# A minibinder against a FeoA-like domain protein

The target was the ferrous iron transporter FeoA-like domain-containing protein from Gammaproteobacteria.

Target sequence: MVTLADLKPGQSAHIKHIDTSKPGVIRLMVLGLIEGAVVRSEHAAIGGDPLEISLFGASISVRKQQAAFFEIVLEPLCD

Starting binder sequence: SPSSAEAIALKRRVRDNARTVQKLMNKKAPGKGFKVKVPVEKLSNDELRDIIRDIEAEIRKLEKAIAQ

The two are predicted to dock like this:
Amino acid sequence: MVTLADLKPGQSAHIKHIDTSKPGVIRLMVLGLIEGAVVRSEHAAIGGDPLEISLFGASISVRKQQAAFFEIVLEPLCD
Amino acid sequence: SPSSAEAIALKRRVRDNARTVQKLMNKKAPGKGFKVKVPVEKLSNDELRDIIRDIEAEIRKLEKAIAQ
């Protein structure tokens, strides 16, 4: 299982599953981090946390703590 | 009660804002059929207020990005 917390700068993925029982997760879903959304990791802060995630032409910061509750499927570079 | 009425209004506002985000996402990526489903029944009024503040700011950012 790969989560959004595992996404490295320059990688893209789509959201497969979201644990909505965890704190802070619903807030991120309302911002557009929902099943099927395509995301790309732009940059992480010093220490790798929070992650800067590109979503629909806008960027959001996601702490690794919350990012771990979003299961992803990595997108291939050519597809 | 006033507390119950506030909860109803906050939940409606979160759902309306989530629908706006959904529309913007589908405008940017046509044919994807995104659904922003938010289980608002689990949220306290404080959580709802925090979400509303953040999502309305995000909507403004998304509107600007799409208008480009």
């Amino acid at each position: 299982m790969v989560t959004l917390a595992d996404l490295k700068p320059g990688q893209s993925a789509h959201i497969k599953h979201i644990d909505t029982s965890k704190p802070g997760v619903i807030r991120l879903m309302v911002l557009g981090l929902i099943e099927g959304a395509v995301v790309r990791s732009e940059h992480a802060a010093i220490g790798g946390d929070p992650l800067e995630i590109s979503l629909f032409g806008a960027s959001i910061s996601v702490r690794k703590q919350q990012a771990a509750f979003f299961e992803i499927v990595l997108e291939p570079l050519c597809d | 009660s006033p507390s119950s009425a506030e909860a109803i209004a906050l939940k409606r506002r979160v759902r309306d804002n989530a629908r706006t985000v959904q529309k913007l996402m589908n405008k940017k990526a046509p044919g994807k059929g995104f659904k922003v489903k938010v289980p608002v029944e689990k949220l306290s009024n404080d959580e709802l207020r925090d979400i509303i503040r953040d999502i309305e700011a995000e909507i403004r950012k998304l509107e600007k990005a799409i208008a480009q």

All structures and outcomes here were computed rather than measured, so every effect on binding is a prediction.

## Helix 1, the loop and the target's nonpolar surface

The first mutant, Val21→Leu, gave a large predicted loss against the starting design. Val21, in binder helix 1, had only grazed target Val30, Leu31 and Gly32, and with leucine the binder could not be placed reliably. Light contact need not mean spare room, and the longer side chain may not have fitted.

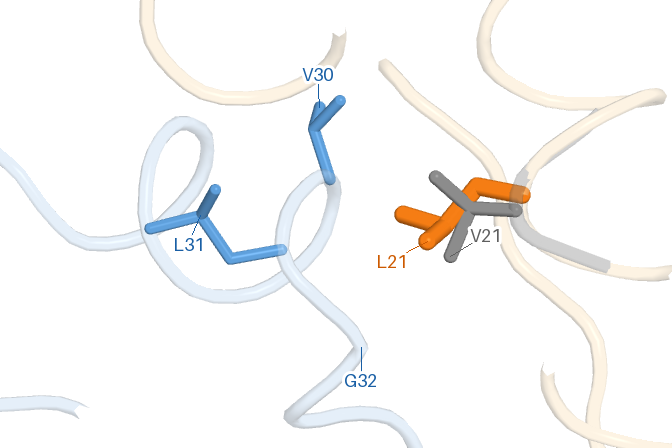
Val21→Leu is overlaid on the earlier pose near target Val30, Leu31 and Gly32, with the old side chain gray, the new one orange and target residues blue. Only one of the repeated predictions is pictured each time, with dashes for its possible hydrogen bonds; the text counts only contacts that most of the models share.

With Lys35→Tyr/Pro39→Ile, predicted binding was much weaker than for the start. In the binder's loop, Lys35 had brushed target Ile34 and Pro39 had rested on target Ile26. Proline restricts the backbone, so replacing it may have loosened the loop, but no dependable complex emerged and neither swap could be singled out.

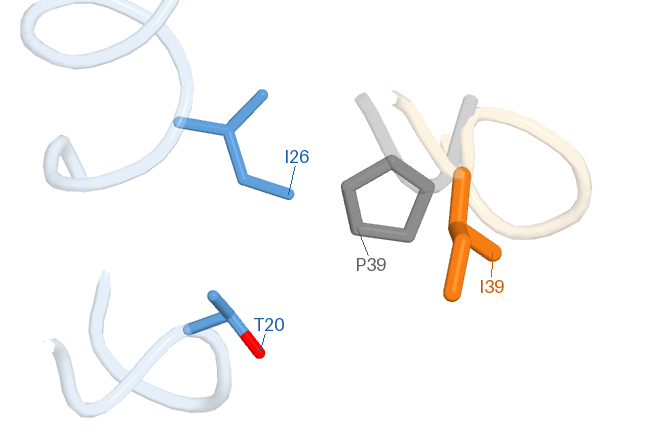
Pro39→Ile is overlaid on the earlier pose beside target Thr20 and Ile26.

Lys28→Tyr/Ile55→Phe was predicted to be deleterious. Binder Lys28, in helix 1, had lain against target Phe56, and binder Ile55, in helix 2, against target Val30. The mutant's placement was uncertain, and either aromatic ring could have crowded its surroundings.

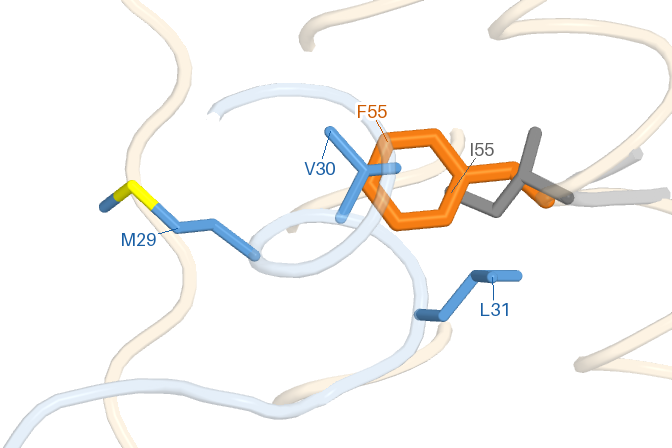
Ile55→Phe is superimposed on the earlier pose near target Met29, Val30 and Leu31.

Val21→Leu/Lys35→Arg was expected to be a much weaker binder, leaving the start as the running best. The light contacts of binder Val21 around target Leu31, and of binder Lys35 with target Ile34, gave way to an unreliable pose. Leu21 had produced a large predicted loss alone, so it was the likelier cause.

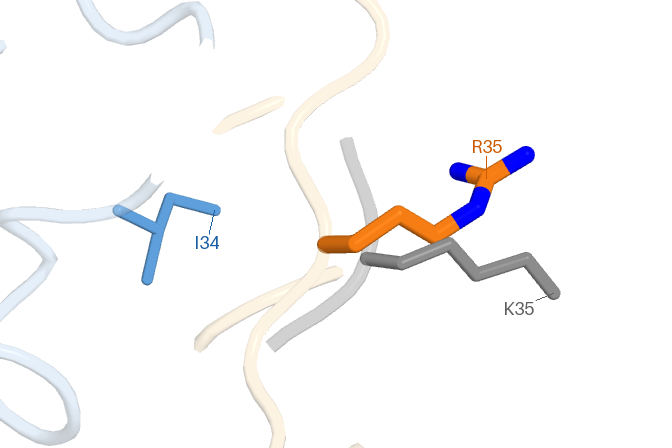
Lys35→Arg is laid onto the earlier pose next to target Ile34.

## Around target Leu31 and Phe56

Glu58→Gln brought a large predicted gain and became the running best. In binder helix 2, Glu58 had leaned on target Leu31. Glutamine kept that contact and added a hydrogen bond to the same residue's backbone. Further along the helix, binder Leu62 now met target Ala58 and binder Ala65 met target Gly57, while binder Val36 reached target Val30. Burying a carboxylate against nonpolar atoms is costly, so removing the charge probably helped the helix settle.

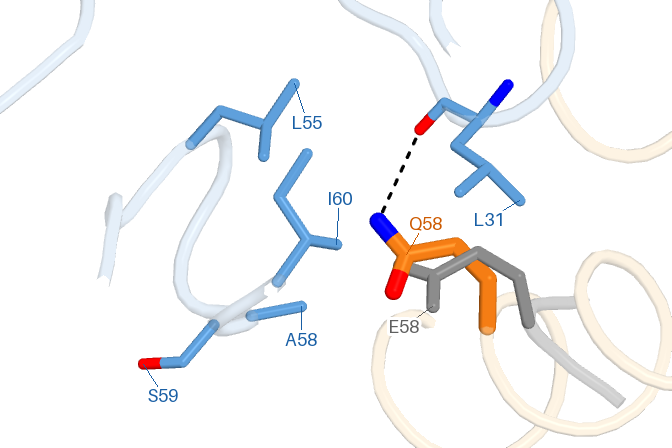
Glu58→Gln is shown with target Leu31, Leu55, Ala58, Ser59 and Ile60.

Built on that design, Phe34→Met/Gln58→Leu made predicted binding much weaker. Phe34, in the binder's loop, had covered target Ile34, Gly36, Ala37 and Phe56, whereas methionine held only Ile34. Binder Leu58 touched target Leu31 and Ile60 but lacked the hydrogen bond. Among other shifts, binder Met25 lost target Ile34 and binder Ala29 gained target Phe56. Losing the broad aromatic face was a plausible cause, although it was not tested alone.

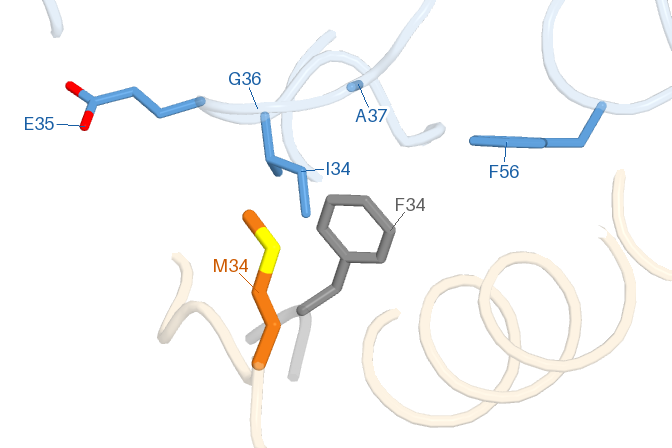
Phe34→Met is shown against target Ile34, Glu35, Gly36, Ala37 and Phe56.

Gln22→Val/Lys28→Ala was predicted to be beneficial, and both helix 1 swaps joined Gln58 in the running best. Gln22 had made no lasting contact, while valine just reached target Ile34. Ala28 still met target Phe56, now alongside binder Ala29. Binder Ala18 also gained target Val30 and binder Met25 gained target Leu55, although binder Val36 left target Val30 and binder Lys61 left target Ala58. Shorter side chains may have let helix 1 sit more snugly, but the credit belonged to the pair.

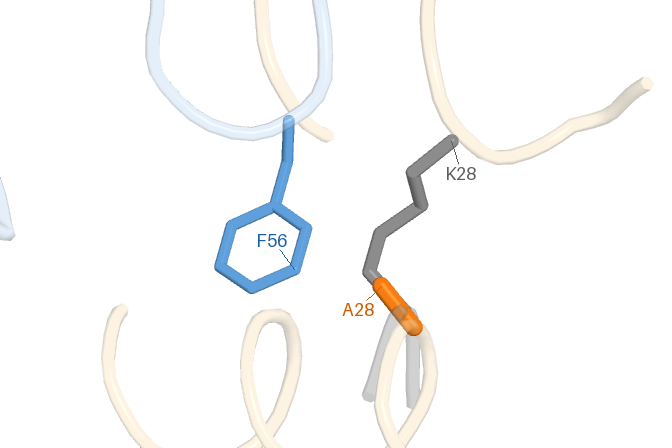
Lys28→Ala is shown beside target Phe56.

## Helix 2 along target Arg27, Val30 and Leu31

Gln58→Met was predicted to be neutral and was not kept. Glutamine had contacted target Leu31 and Ile60 and bonded to the Leu31 backbone. Methionine gave up the bond but spread onto target Leu55 and Ala58 as well. The hydrogen bond therefore seemed replaceable by extra packing, and an uncharged side chain may have been the more important feature.

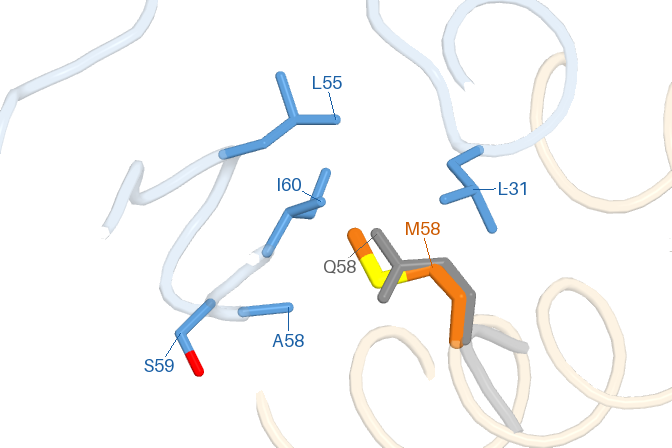
Gln58→Met is shown among target Leu31, Leu55, Ala58, Ser59 and Ile60.

Reversing charges on helix 2 with Asp54→Lys/Lys61→Asp produced a predicted loss. Binder Asp54 had formed a salt bridge with target Arg27, and lysine instead put a positive charge near that arginine. Binder Lys61 had donated a hydrogen bond to the backbone of target Ser59, whereas aspartate simply lay against target Ala58. Either change could have hurt, and new contacts such as binder Lys42 on target Ile26 evidently did not compensate.

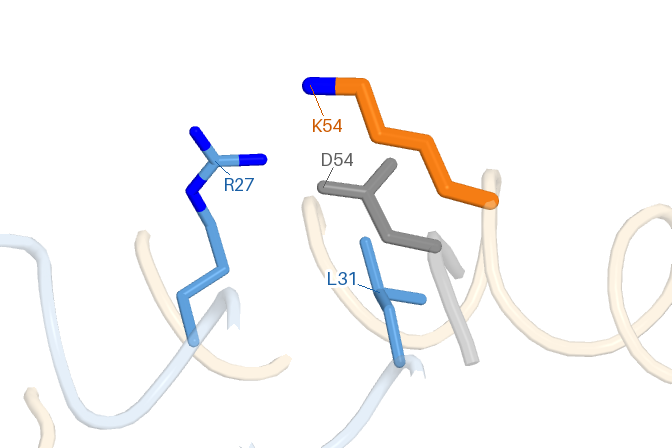
Asp54→Lys is shown near target Arg27 and Leu31.

Predicted binding was stronger with Ile55→Ala, which entered the running best. Isoleucine had pressed on target Val30, while alanine only skimmed target Val30 and Leu31. Binder Ile51, a helical turn away, gained contact with Val30. The branched side chain may have been propping helix 2 away from the target, an example of how a residue can make a contact and still be too large.

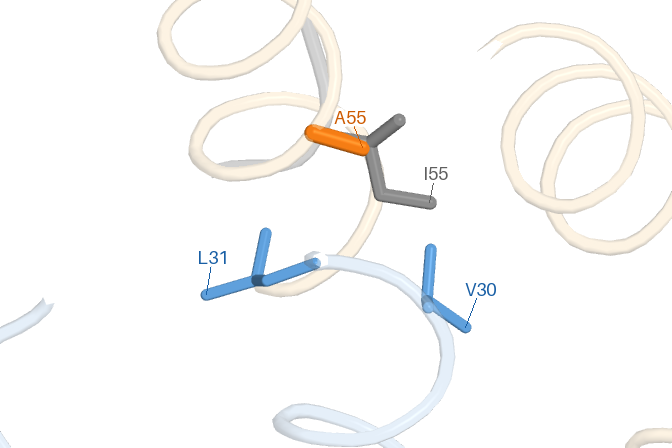
Ile55→Ala is shown facing target Val30 and Leu31.

## Both helices, the loop and the edges of the site

Val14→Arg/Ala28→Gly was predicted to be strongly deleterious. In binder helix 1, Val14 had lightly touched target Val30 and Ala28 had sat on target Phe56, but the mutant yielded no trustworthy complex. Arginine may have brought bulk and charge to a nonpolar spot, while glycine removes a methyl group and tends to destabilize helices. The two effects could not be separated.

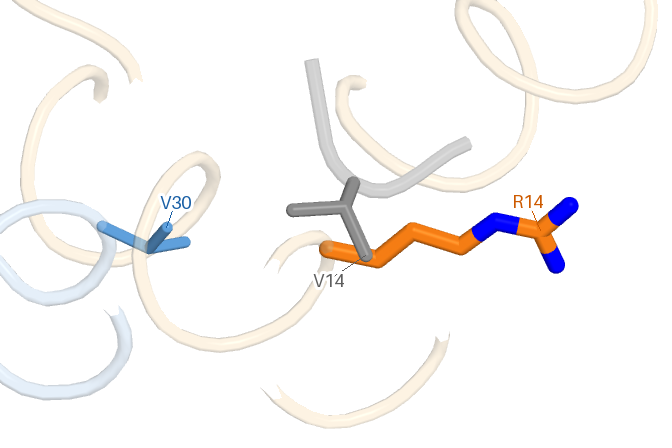
Val14→Arg is overlaid on the earlier pose near target Val30.

Lys35→Arg/Gln58→Met left predicted binding about the same, so the running best stood. Like lysine, binder Arg35 only brushed target Ile34. Binder Met58 again exchanged the backbone hydrogen bond for wider packing across target Leu31, Leu55, Ala58 and Ile60. The tolerance of Arg35 here supported blaming Leu21 in the earlier pairing.

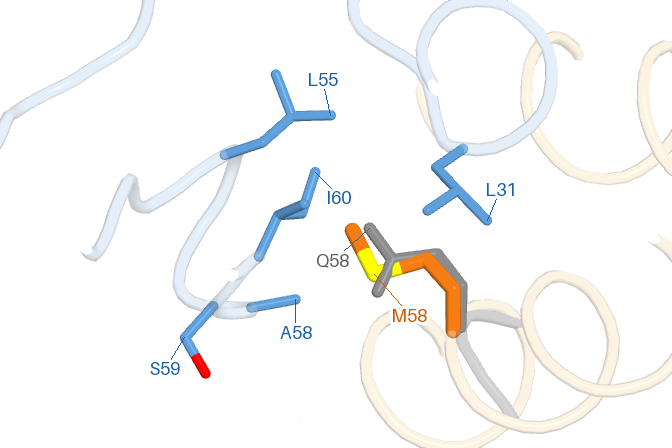
Gln58→Met, from the double mutant, is shown with target Leu31, Leu55, Ala58, Ser59 and Ile60.

Val22→Ala gave neither a predicted gain nor a loss, and valine stayed. Both side chains made only glancing contact from helix 1 to target Ile34, and binder Val38 picked up target Met29 without apparent benefit. Valine's extra carbons seemed to contribute little.

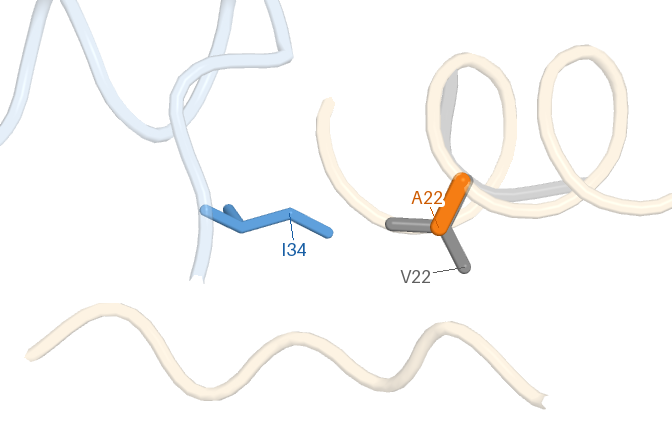
Val22→Ala is shown beside target Ile34.

Pro2→Asn was predicted to be neutral and was not carried forward. Neither residue, at the beginning of binder helix 1, made persistent contact with the target, which fitted the lack of an effect.

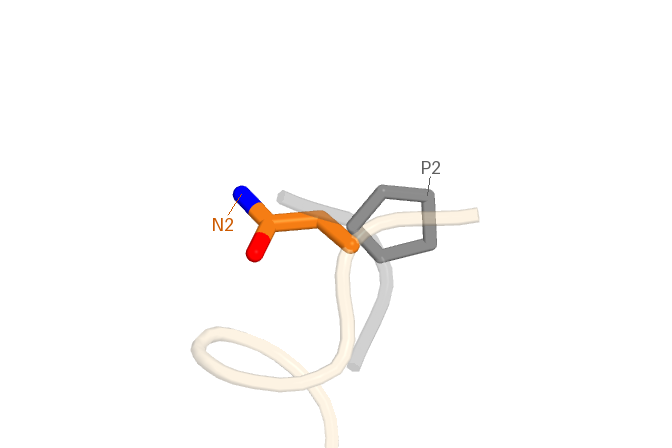
Pro2→Asn is shown with no target residue near enough to draw.

Val36→Met was expected to bind about as well as the running best and was set aside. In the binder's loop, valine had rested on target Ile34, and methionine extended to target Met29 and Val30 too. The contacts did not explain why this wider reach brought no advantage.

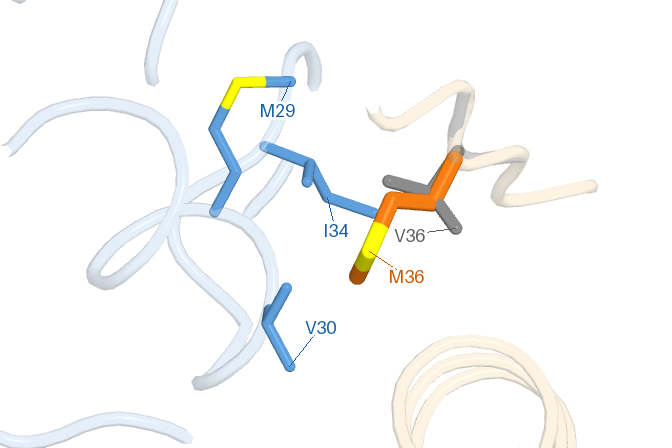
Val36→Met is shown with target Met29, Val30 and Ile34.

With Lys35→Met, predicted binding was essentially unchanged, and lysine was retained. Either side chain scarcely reached target Ile34, suggesting that the positive charge at this loop position was dispensable.

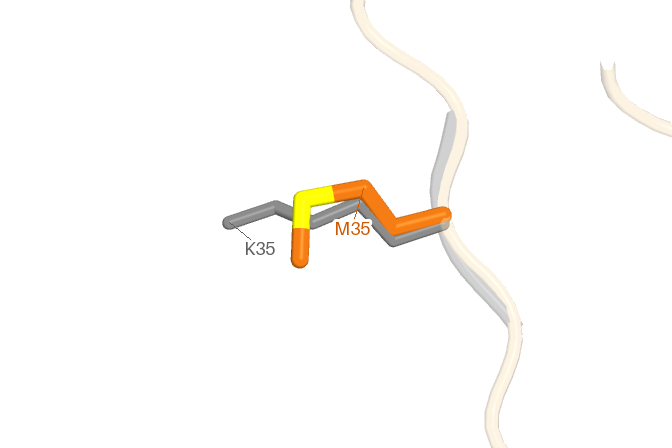
Lys35→Met is shown without target residues, none being close enough to draw.

Ala18→Leu was predicted to be neutral, so the running best kept alanine. Both residues lay against target Val30, and in the mutant binder Val38 also met target Met29. This helix 1 position apparently had room for leucine, unlike position 21, but did not profit from it.

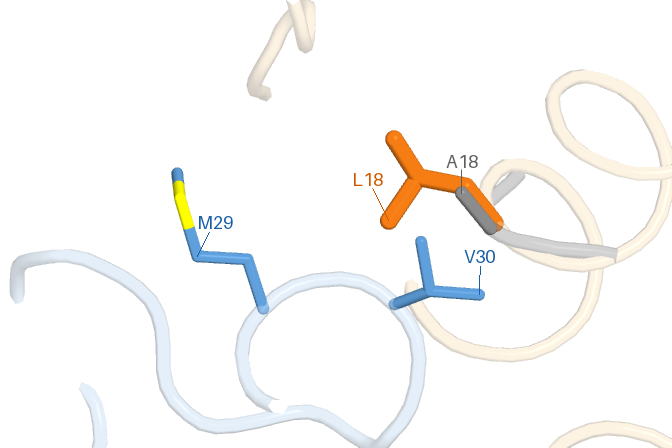
Ala18→Leu is shown next to target Met29 and Val30.

## The whole interface

The best design overall carried Gln22→Val/Lys28→Ala/Ile55→Ala/Glu58→Gln. Its interface was modelled with confidence, and it was expected to be a much stronger binder than the start.

Final binder sequence: SPSSAEAIALKRRVRDNARTVVKLMNKAAPGKGFKVKVPVEKLSNDELRDIIRDAEAQIRKLEKAIAQ

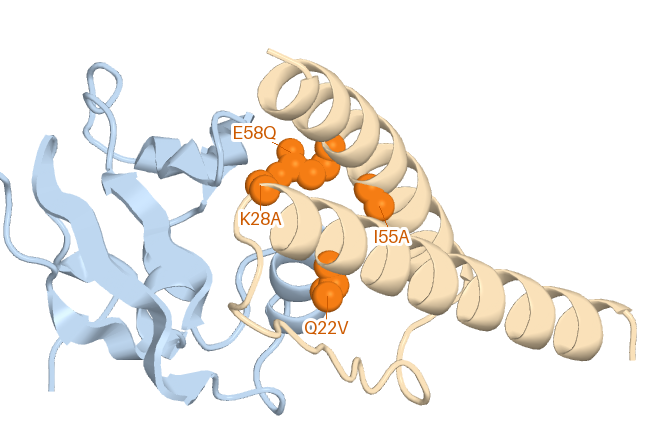
The final complex is shown with the target pale blue, the binder pale orange and the side chains that differ from the start as orange spheres.

The predictions favored a largely nonpolar binder face. Binder Met25 and the aromatic Phe34 covered target Ile34 and Phe56, supported by binder Ala28, Ala29 and Val36. Binder Val38, Pro39 and Leu43 gathered around target Ile26, binder Ala18 and Ile51 met target Val30, and binder Leu62 and Ala65 reached target Ala58 and Gly57.

On helix 2, the models preferred alanine at 55 and an uncharged glutamine or methionine at 58, beside target Leu31. They also favored keeping binder Asp54 opposite target Arg27 and binder Lys61 at the backbone of target Ser59, though these were only changed together. Binder positions 2, 18, 22, 35 and 36 accepted alternatives without predicted benefit.

The clearest things to avoid in the binder were leucine at 21 and glutamate at 58. Paired swaps also cautioned against replacing Phe34 or Pro39, and against aromatic rings at 28 or 55, arginine at 14 and glycine at 28. Overall, the predictions favored small side chains at binder positions 21, 28 and 55, broad nonpolar contact around them, and charges where the target offered a polar partner.